Mutating a minibinder against a bacterial YdhG-like domain-containing protein

The starting design is a 63-residue minibinder that lays three helices against the strands and loops of its target, a bacterial YdhG-like domain-containing protein. All structures and binding effects described here are computed, not measured.

Target sequence: MRTIETYGQFHEILIDATPPVQDLAFELRTLIQEVYPDVVEVPWPRQRITGFGIGPKKMSEHFCYIAVHRHHINLGFNHGGCLDDPTGLLGGEGKKFRHIKLATPDDIDHGALRQLLEIALYERRAALS

Starting binder sequence: MMTLEEILDRAWEIADRYPDSPQYDLVVGLYEAVFALLLGDDDEDLREEAEELFEAIDFEEIA

In silico complex, binder last:
Amino acid sequence: MRTIETYGQFHEILIDATPPVQDLAFELRTLIQEVYPDVVEVPWPRQRITGFGIGPKKMSEHFCYIAVHRHHINLGFNHGGCLDDPTGLLGGEGKKFRHIKLATPDDIDHGALRQLLEIALYERRAALS
Amino acid sequence: MMTLEEILDRAWEIADRYPDSPQYDLVVGLYEAVFALLLGDDDEDLREEAEELFEAIDFEEIA
Repeated sequence: MRTIETYGQFHEILIDATPPVQDLAFELRTLIQEVYPDVVEVPWPRQRITGFGIGPKKMSEHFCYIAVHRHHINLGFNHGGCLDDPTGLLGGEGKKFRHIKLATPDDIDHGALRQLLEIALYERRAALS
Repeated sequence: MMTLEEILDRAWEIADRYPDSPQYDLVVGLYEAVFALLLGDDDEDLREEAEELFEAIDFEEIA
């Protein structure tokens, strides 16, 4: 994984989160890296978001993001509106973005989230080809 | 008139404080669209989406 720290570091997005939510953020970041070991991460600490992509560009190259709240996380999908969602995990009403609200480790189905992250990754690869 | 940064901060705070609101997905959607606009991926579809979401949210009902 390559982290581009132009705006700041990943740990800075955790500053207001409870310890369980901090642990959850690290777990999700690890899962994303397992799906795509060469992923490019760009943290935005002011917005409490870190984005993940094939490259550093927030919309054209990113396929997901982690937004860290005090008591929960949004795992977002920048192009979620056109993704196949076989287990029905995605929420949201935007044209492009979808998201999943995660508050506890029990909210993480690793198999289902891994599958969805792979779908999102391959969608972005196809779009950029 | 609220700036994009002010809209982002308000939507973020509402999503942070009221994660169980029935309007949560609309609020996060607004936050996502404005975030995309602020950091350089400005397009007309995102602007229209942000405007539609802002008008759809009943901010007085959430608080």

The binder's second helix supplies much of the interface, reaching from the target's His72 and Asn74 past Phe97 to Trp44 and Lys58. Its first helix lies against the target's Arg48 and His69, while its third helix and the preceding loop present acidic side chains to the target's Lys95 and Lys96. Each mutant is made from the best design so far and compared with it.

1. The binder's Ala33, in the second helix, has no lasting contact with the target. Does A33V hurt binding? No, it is predicted to help, and it is carried forward. Val33 rests against the target's Phe97, so the larger, branched side chain probably covers aromatic surface that alanine cannot reach.

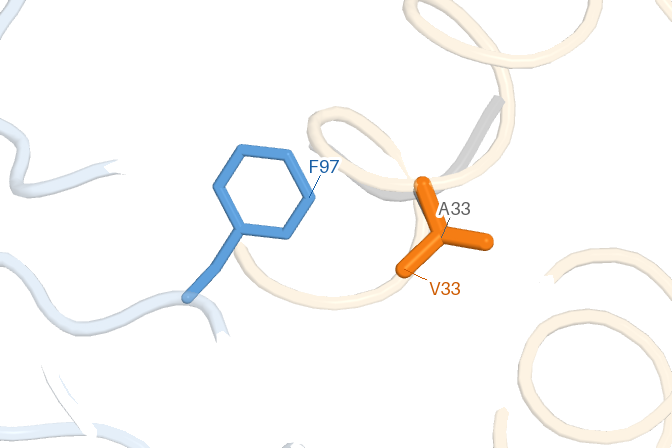
A33V beside the target's Phe97, with the old side chain gray, the new one orange and the target residue blue. Each close-up shows one of several predicted models, with close polar atoms joined by dashes; some don't hold up in repeat predictions, and the text doesn't count them.

2. In the binder's second helix, Asp25 touches the target's Gly92 and hydrogen-bonds to His99, while Phe35 nestles among the target's Trp44, Gln47, Ile49 and Lys58. Could D25M with F35I tighten the hold? No, the predicted hold is far looser. Met25 shifts to Gly91 and Glu93 on the target, and Ile35 keeps only Ile49. Losing the hydrogen bond, the broad aromatic packing or both could explain the drop.

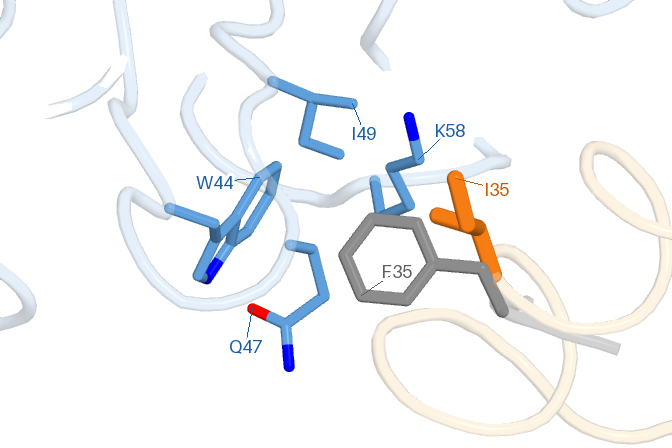
F35I with the target's Trp44, Gln47, Ile49 and Lys58.

3. The binder's first-helix Ala15 grazes the target's His69 and His72. Its third-helix Glu49 lies against the target's Gly94 and Lys95, hydrogen-bonding to the lysine's backbone. True or false: A15I with E49R weakens binding. True, predicted binding is much weaker. Ile15 meets His69, but Arg49 only skims the target, and the binder's Asp20 loses its salt bridge to Lys101. A long, positive side chain probably suits this lysine-bearing loop poorly, though neither mutation is tested alone.

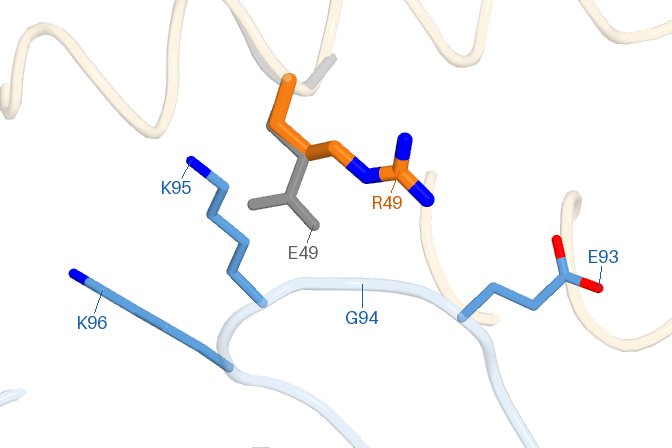
E49R with the target's Glu93, Gly94, Lys95 and Lys96.

4. The binder's Tyr31, in the second helix, hydrogen-bonds to the backbone of the target's Gln47 and touches Ile49, while Ala15 makes only glancing contact. Does pairing A15I with Y31H hurt binding? No, modelled binding improves, and both mutations are kept. Ile15 sits against the target's His69, His31 hardly reaches the target, and the binder's Leu8 now meets Gln47. Added nonpolar packing may outweigh the lost hydrogen bond, but the credit belongs to the pair.

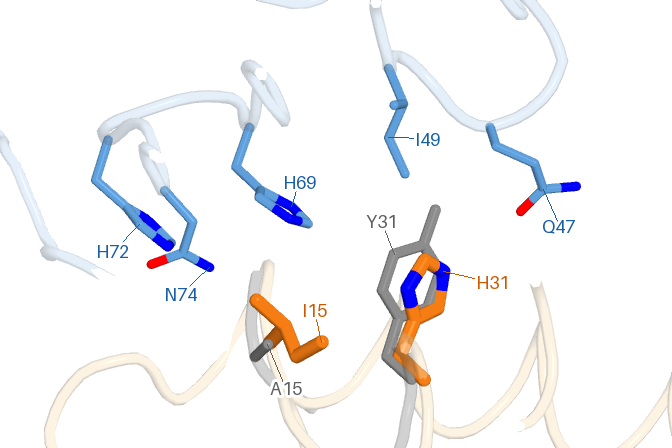
Y31H and A15I with the target's Gln47, Ile49, His69, His72 and Asn74.

5. Late in the binder's second helix, Ala36 touches the target's Met59, and Leu39 leans on its Trp44 and Lys58. Could A36W with L39T give a firmer grip? No, the computed grip is looser. Trp36 spreads across the target's Trp44, Lys58, Met59, Tyr65 and Phe97, and Thr39 keeps leucine's partners. However, the binder's Phe35 loses Lys58 and its Asp41 loses Met59, suggesting that the bulky ring may displace its neighbors.

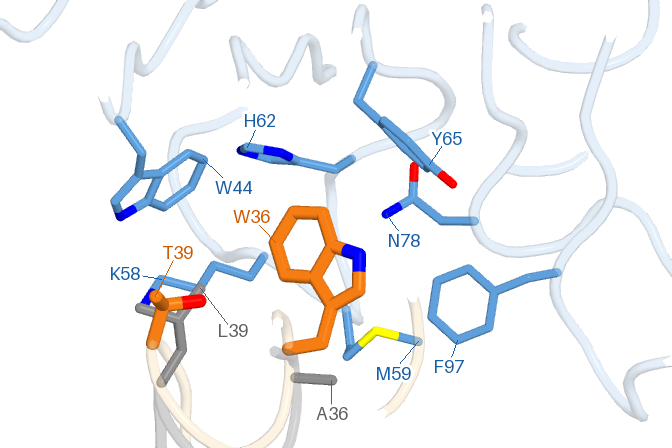
A36W and L39T with target residues including Trp44, Lys58, Met59, Tyr65 and Phe97.

6. The binder's second-helix Glu32 hydrogen-bonds to the target's Tyr65 and lies against Phe97, while Glu49 holds the target's Lys95 backbone. True or false: with E32A and E49D, the binder no longer binds as well. False, it is predicted to bind better, and both mutations stay. Ala32 retains Phe97, Asp49 preserves the backbone hydrogen bond, and the binder's Val28, Ala36 and Leu46 gain packing against the target's Asn74, Lys58 and Met59, respectively. Removing a charge from an aromatic patch may allow closer seating, although the shorter acid could also contribute.

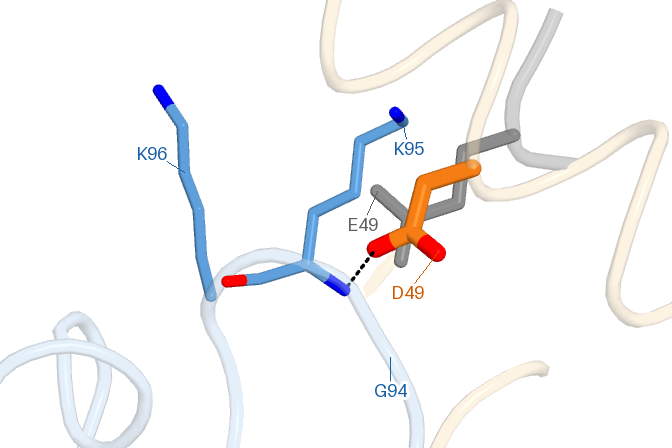
E49D with the target's Gly94, Lys95 and Lys96.

7. The binder's first-helix Trp12 rests on the target's Arg48 and His69, and its third-helix Asp45 brushes the target's Lys95 and Lys96. Does W12Y with D45E harm binding? No, the pair is essentially neutral in the prediction and is not kept. Tyr12 has the same partners as tryptophan, and Glu45 forms a salt bridge with Lys96. Meanwhile, Lys95 trades the binder's Glu48 for Glu52, so charge pairs may be rearranging with little net gain.

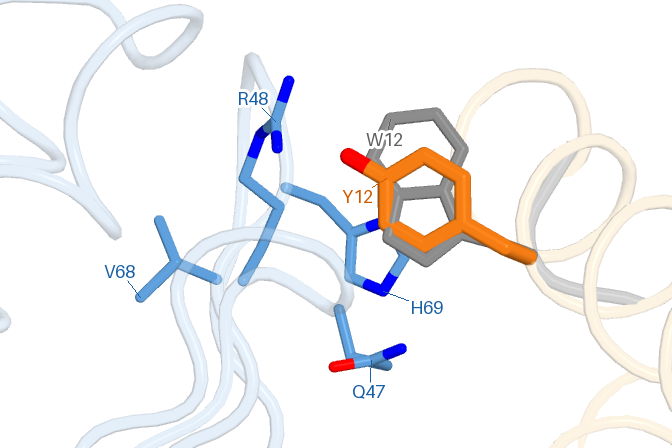
W12Y with the target's Gln47, Arg48, Val68 and His69.

8. The binder's Ile15 touches the target's His69, and Phe35 occupies the patch around the target's Trp44. Could I15F with F35M strengthen the hold? No, the modelled hold is much weaker. Phe15 still meets His69, but the binder's Asp16 loses its hydrogen bonds to that histidine and the target's Arg70 backbone. Met35 gives up the target's Ile49 and Lys58. Crowding at one site and thinner packing at the other are both plausible causes.

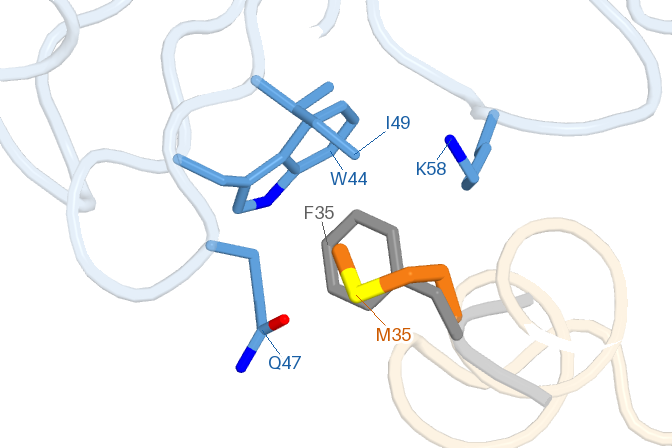
F35M with the target's Trp44, Gln47, Ile49 and Lys58.

9. The binder's Asp45 only just reaches the target's Lys95 and Lys96. True or false: D45E alone weakens binding. False, the mutant is expected to bind about as well, and Asp45 stays. The longer Glu45 lies against both lysines and forms a salt bridge with Lys96. Such a pair may barely repay the cost of shedding water and ordering flexible side chains.

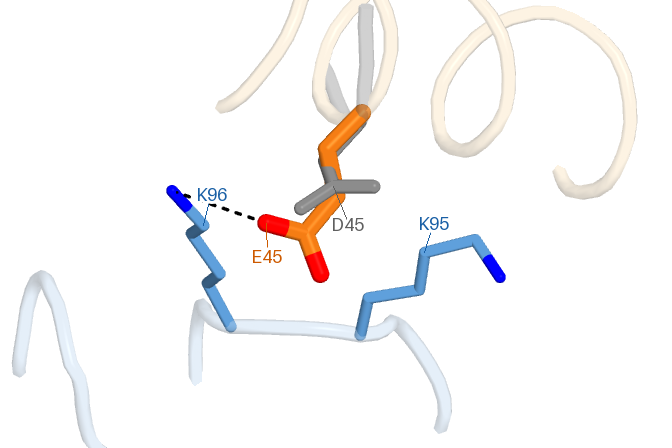
D45E with the target's Lys95 and Lys96.

10. In the binder's third helix, Glu48 forms a salt bridge with the target's Lys95, and Asp49 hydrogen-bonds to that residue's backbone. Does E48W with D49V hurt? Yes, predicted binding suffers. Trp48 finds no stable partner, and Val49 scarcely touches Lys95. The likely reason is that these hydrophobic side chains cannot replace the acids' polar interactions.

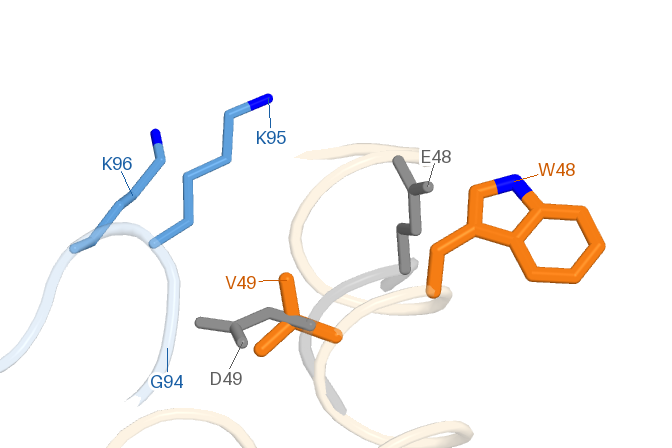
E48W and D49V with the target's Gly94, Lys95 and Lys96.

11. The binder's Trp12 lies against the target's Arg48 and His69. Could W12Y by itself tighten the hold? No, the computed hold stays similar, and tryptophan remains. Tyr12 touches the same residues, suggesting that a smaller aromatic ring covers this spot adequately.

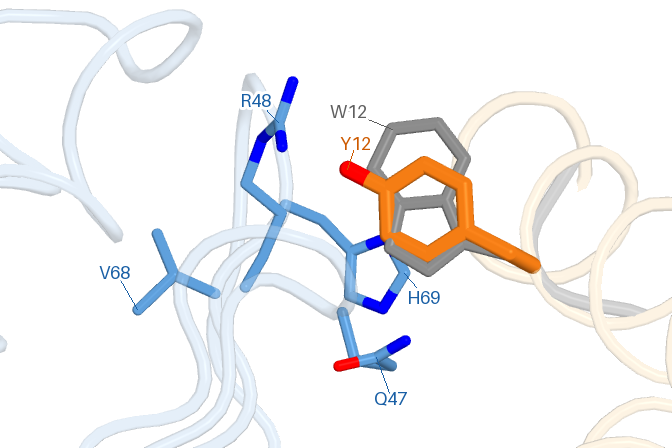
W12Y beside the target's Gln47, Arg48, Val68 and His69.

12. The binder's first-helix Asp16 hydrogen-bonds to the target's His69 and Arg70 backbone, while Phe35 sits in the Trp44 patch. True or false: D16L with F35M binds less well than the best design so far. True, and by a large predicted margin. The mutant cannot be placed reliably on the target, so its contacts offer no explanation. Leucine's side chain cannot make aspartate's hydrogen bonds and methionine lacks a ring, so either change could matter.

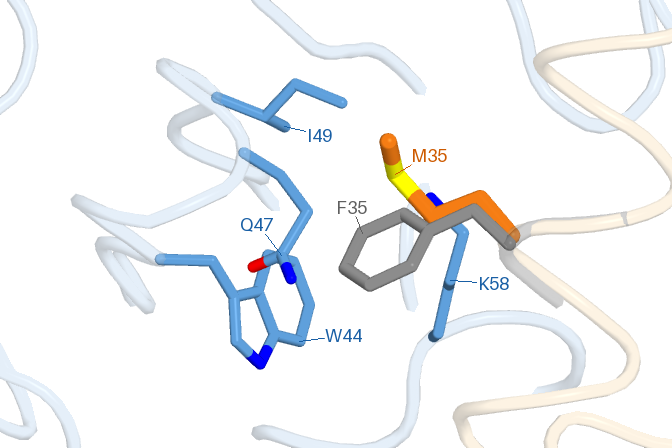
F35M, with the mutant laid onto the earlier design's pose beside the target's Trp44, Gln47, Ile49 and Lys58.

13. The binder's second-helix Gly29 makes no consistent contact, while Trp12 covers the target's Arg48 and His69. Does W12Y with G29S cost any binding? No, the modelled effect is about neutral, and neither is adopted. Tyr12 keeps those partners, Ser29 hydrogen-bonds to the backbone of the target's Glu93, and the binder's Asp49 gains a salt bridge to Lys95. These polar links may simply replace similar ones with water.

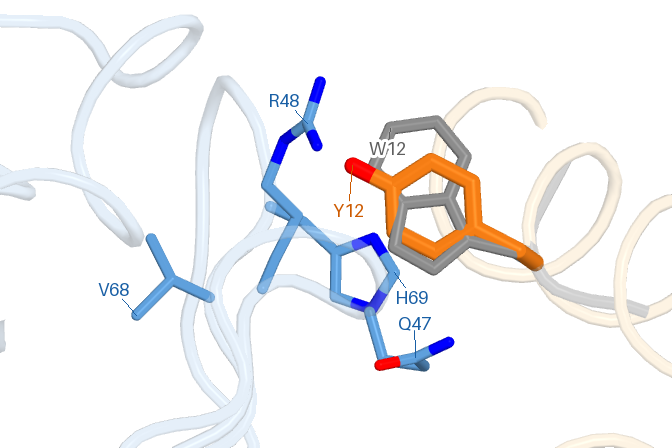
W12Y near the target's Gln47, Arg48, Val68 and His69.

14. The binder's Leu26, early in the second helix, leans on the target's Glu93. Could L26K improve the grip? No, the predicted grip is much the same, so leucine stays. Lys26 touches Glu93 without forming a salt bridge, and its hydrocarbon stem probably just stands in for leucine.

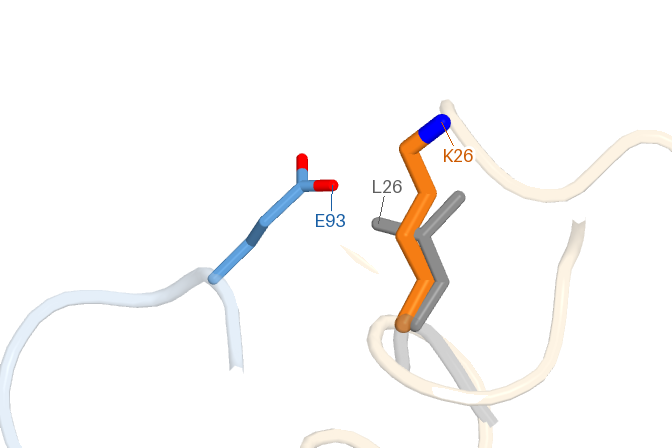
L26K with the target's Glu93.

15. The binder's Arg10, in the first helix, has no regular partner on the target. True or false: R10K weakens binding. False, computed binding is about as good, and Arg10 remains. Lys10 also stays clear of the target, so the swap presumably changes little at the interface.

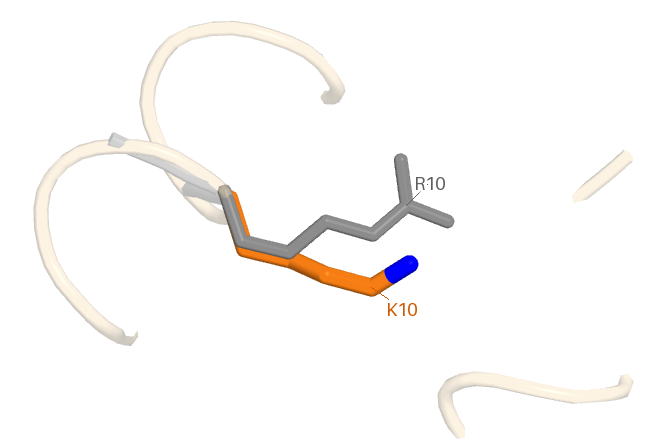
R10K, with no target residue close enough to be drawn.

16. The binder's first-helix Leu8 now only grazes the target's Gln47, and its loop residue Asp20 only grazes Lys101. Does L8E with D20N hurt binding? No, the pair is predicted to be essentially neutral and is left behind. Glu8 hydrogen-bonds to Gln47, the binder's Trp12 bonds to that residue's backbone, and Asn20 remains marginal. Competition from water may limit what these bonds are worth.

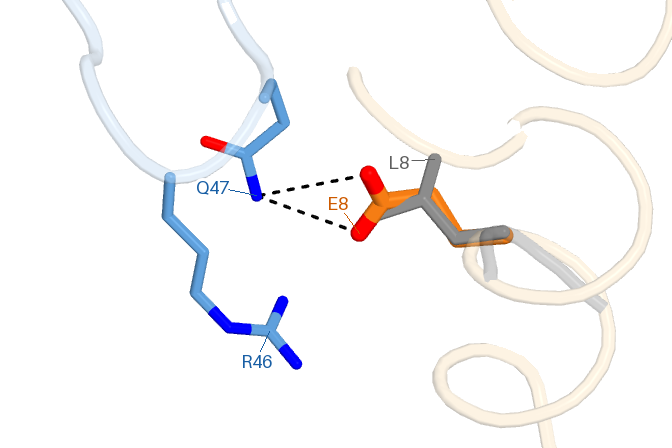
L8E with the target's Arg46 and Gln47.

17. The binder's Trp12 meets the target's Arg48 and His69, and Leu26 meets its Glu93. Could W12Y and L26K together give a tighter hold? No, the expected hold is similar, and neither is kept. Tyr12 preserves the packing, and this time Lys26 forms a salt bridge with Glu93. As at position 45, an extra charge pair seems to add little.

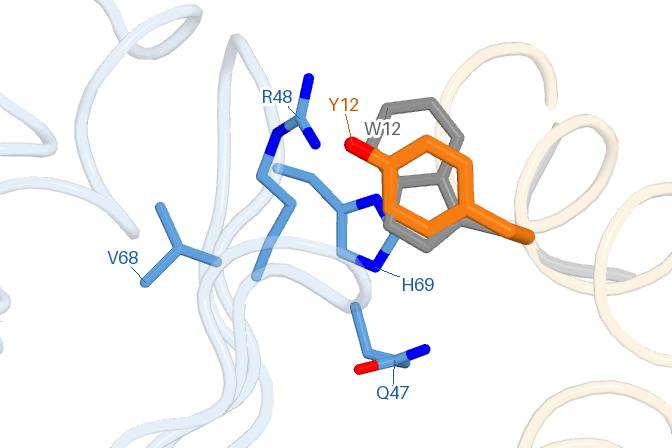
W12Y alongside the target's Gln47, Arg48, Val68 and His69.

18. The binder's Asp43, in the loop before the third helix, forms a salt bridge with the target's Lys96. True or false: with D43E, the binder no longer binds as well. True, it is predicted to bind far less well. No trustworthy bound arrangement emerges, so contacts cannot explain the loss. Since the charge is unchanged, aspartate's shorter reach may matter for the salt bridge or for the shape of the binder's loop.

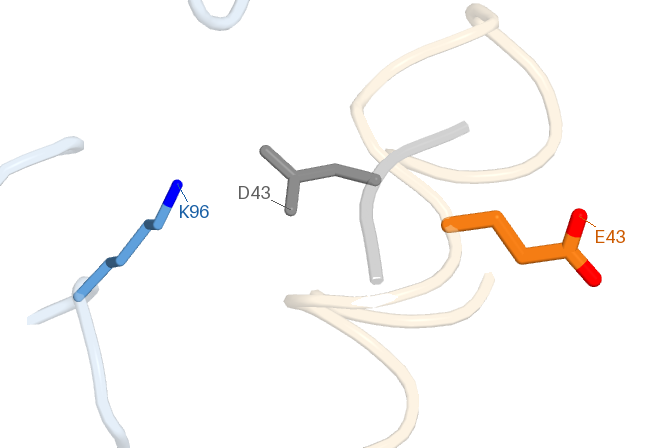
D43E, with the mutant laid onto the earlier design's pose beside the target's Lys96.

The best design overall is mutant 6, which carries A15I, Y31H, E32A, A33V and E49D. It is predicted to bind far better than the starting design, and its interface is modelled with confidence.

Final binder sequence: MMTLEEILDRAWEIIDRYPDSPQYDLVVGLHAVVFALLLGDDDEDLREDAEELFEAIDFEEIA

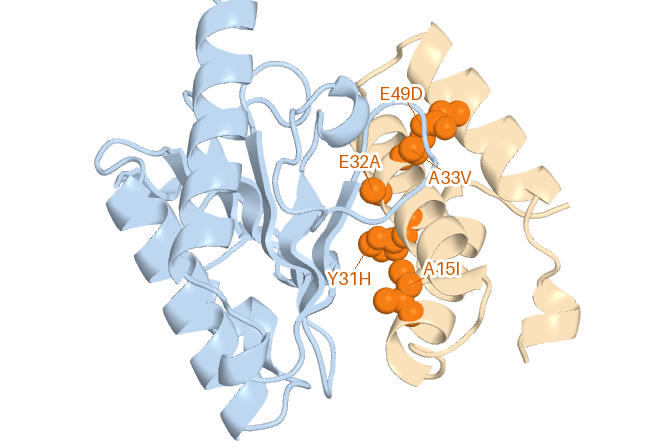
The final complex, with the target pale blue, the binder pale orange and the side chains that differ from the start as orange spheres.

Against this target, the predictions favor a second helix with a nonpolar center. The binder's Ala32, Val33 and Ala36 cover the target's Phe97, while Phe35 and Leu39 meet its Trp44 and Lys58. Valine at 33 is the only gain shown in isolation; Ile15 with His31, and Ala32 with Asp49, are supported as pairs. Phenylalanine looks worth keeping at 35, although every replacement comes with another mutation.

Around that center, the favored design keeps hydrogen bonds from its Asp16, Tyr24 and Asp25 to the target's His69, His72 and His99, respectively, and accepts either tryptophan or tyrosine at binder position 12. Facing the target's Lys95 and Lys96, the predictions favor acids at binder positions 48 and 49, and aspartate over glutamate at 43.

The predictions argue against mutants that strip those acids, replace Asp16, Asp25 or Phe35, or combine a bulky residue at 36 with threonine at 39. Extra hydrogen bonds or salt bridges from binder positions 8, 26, 29 and 45 bring no clear predicted benefit.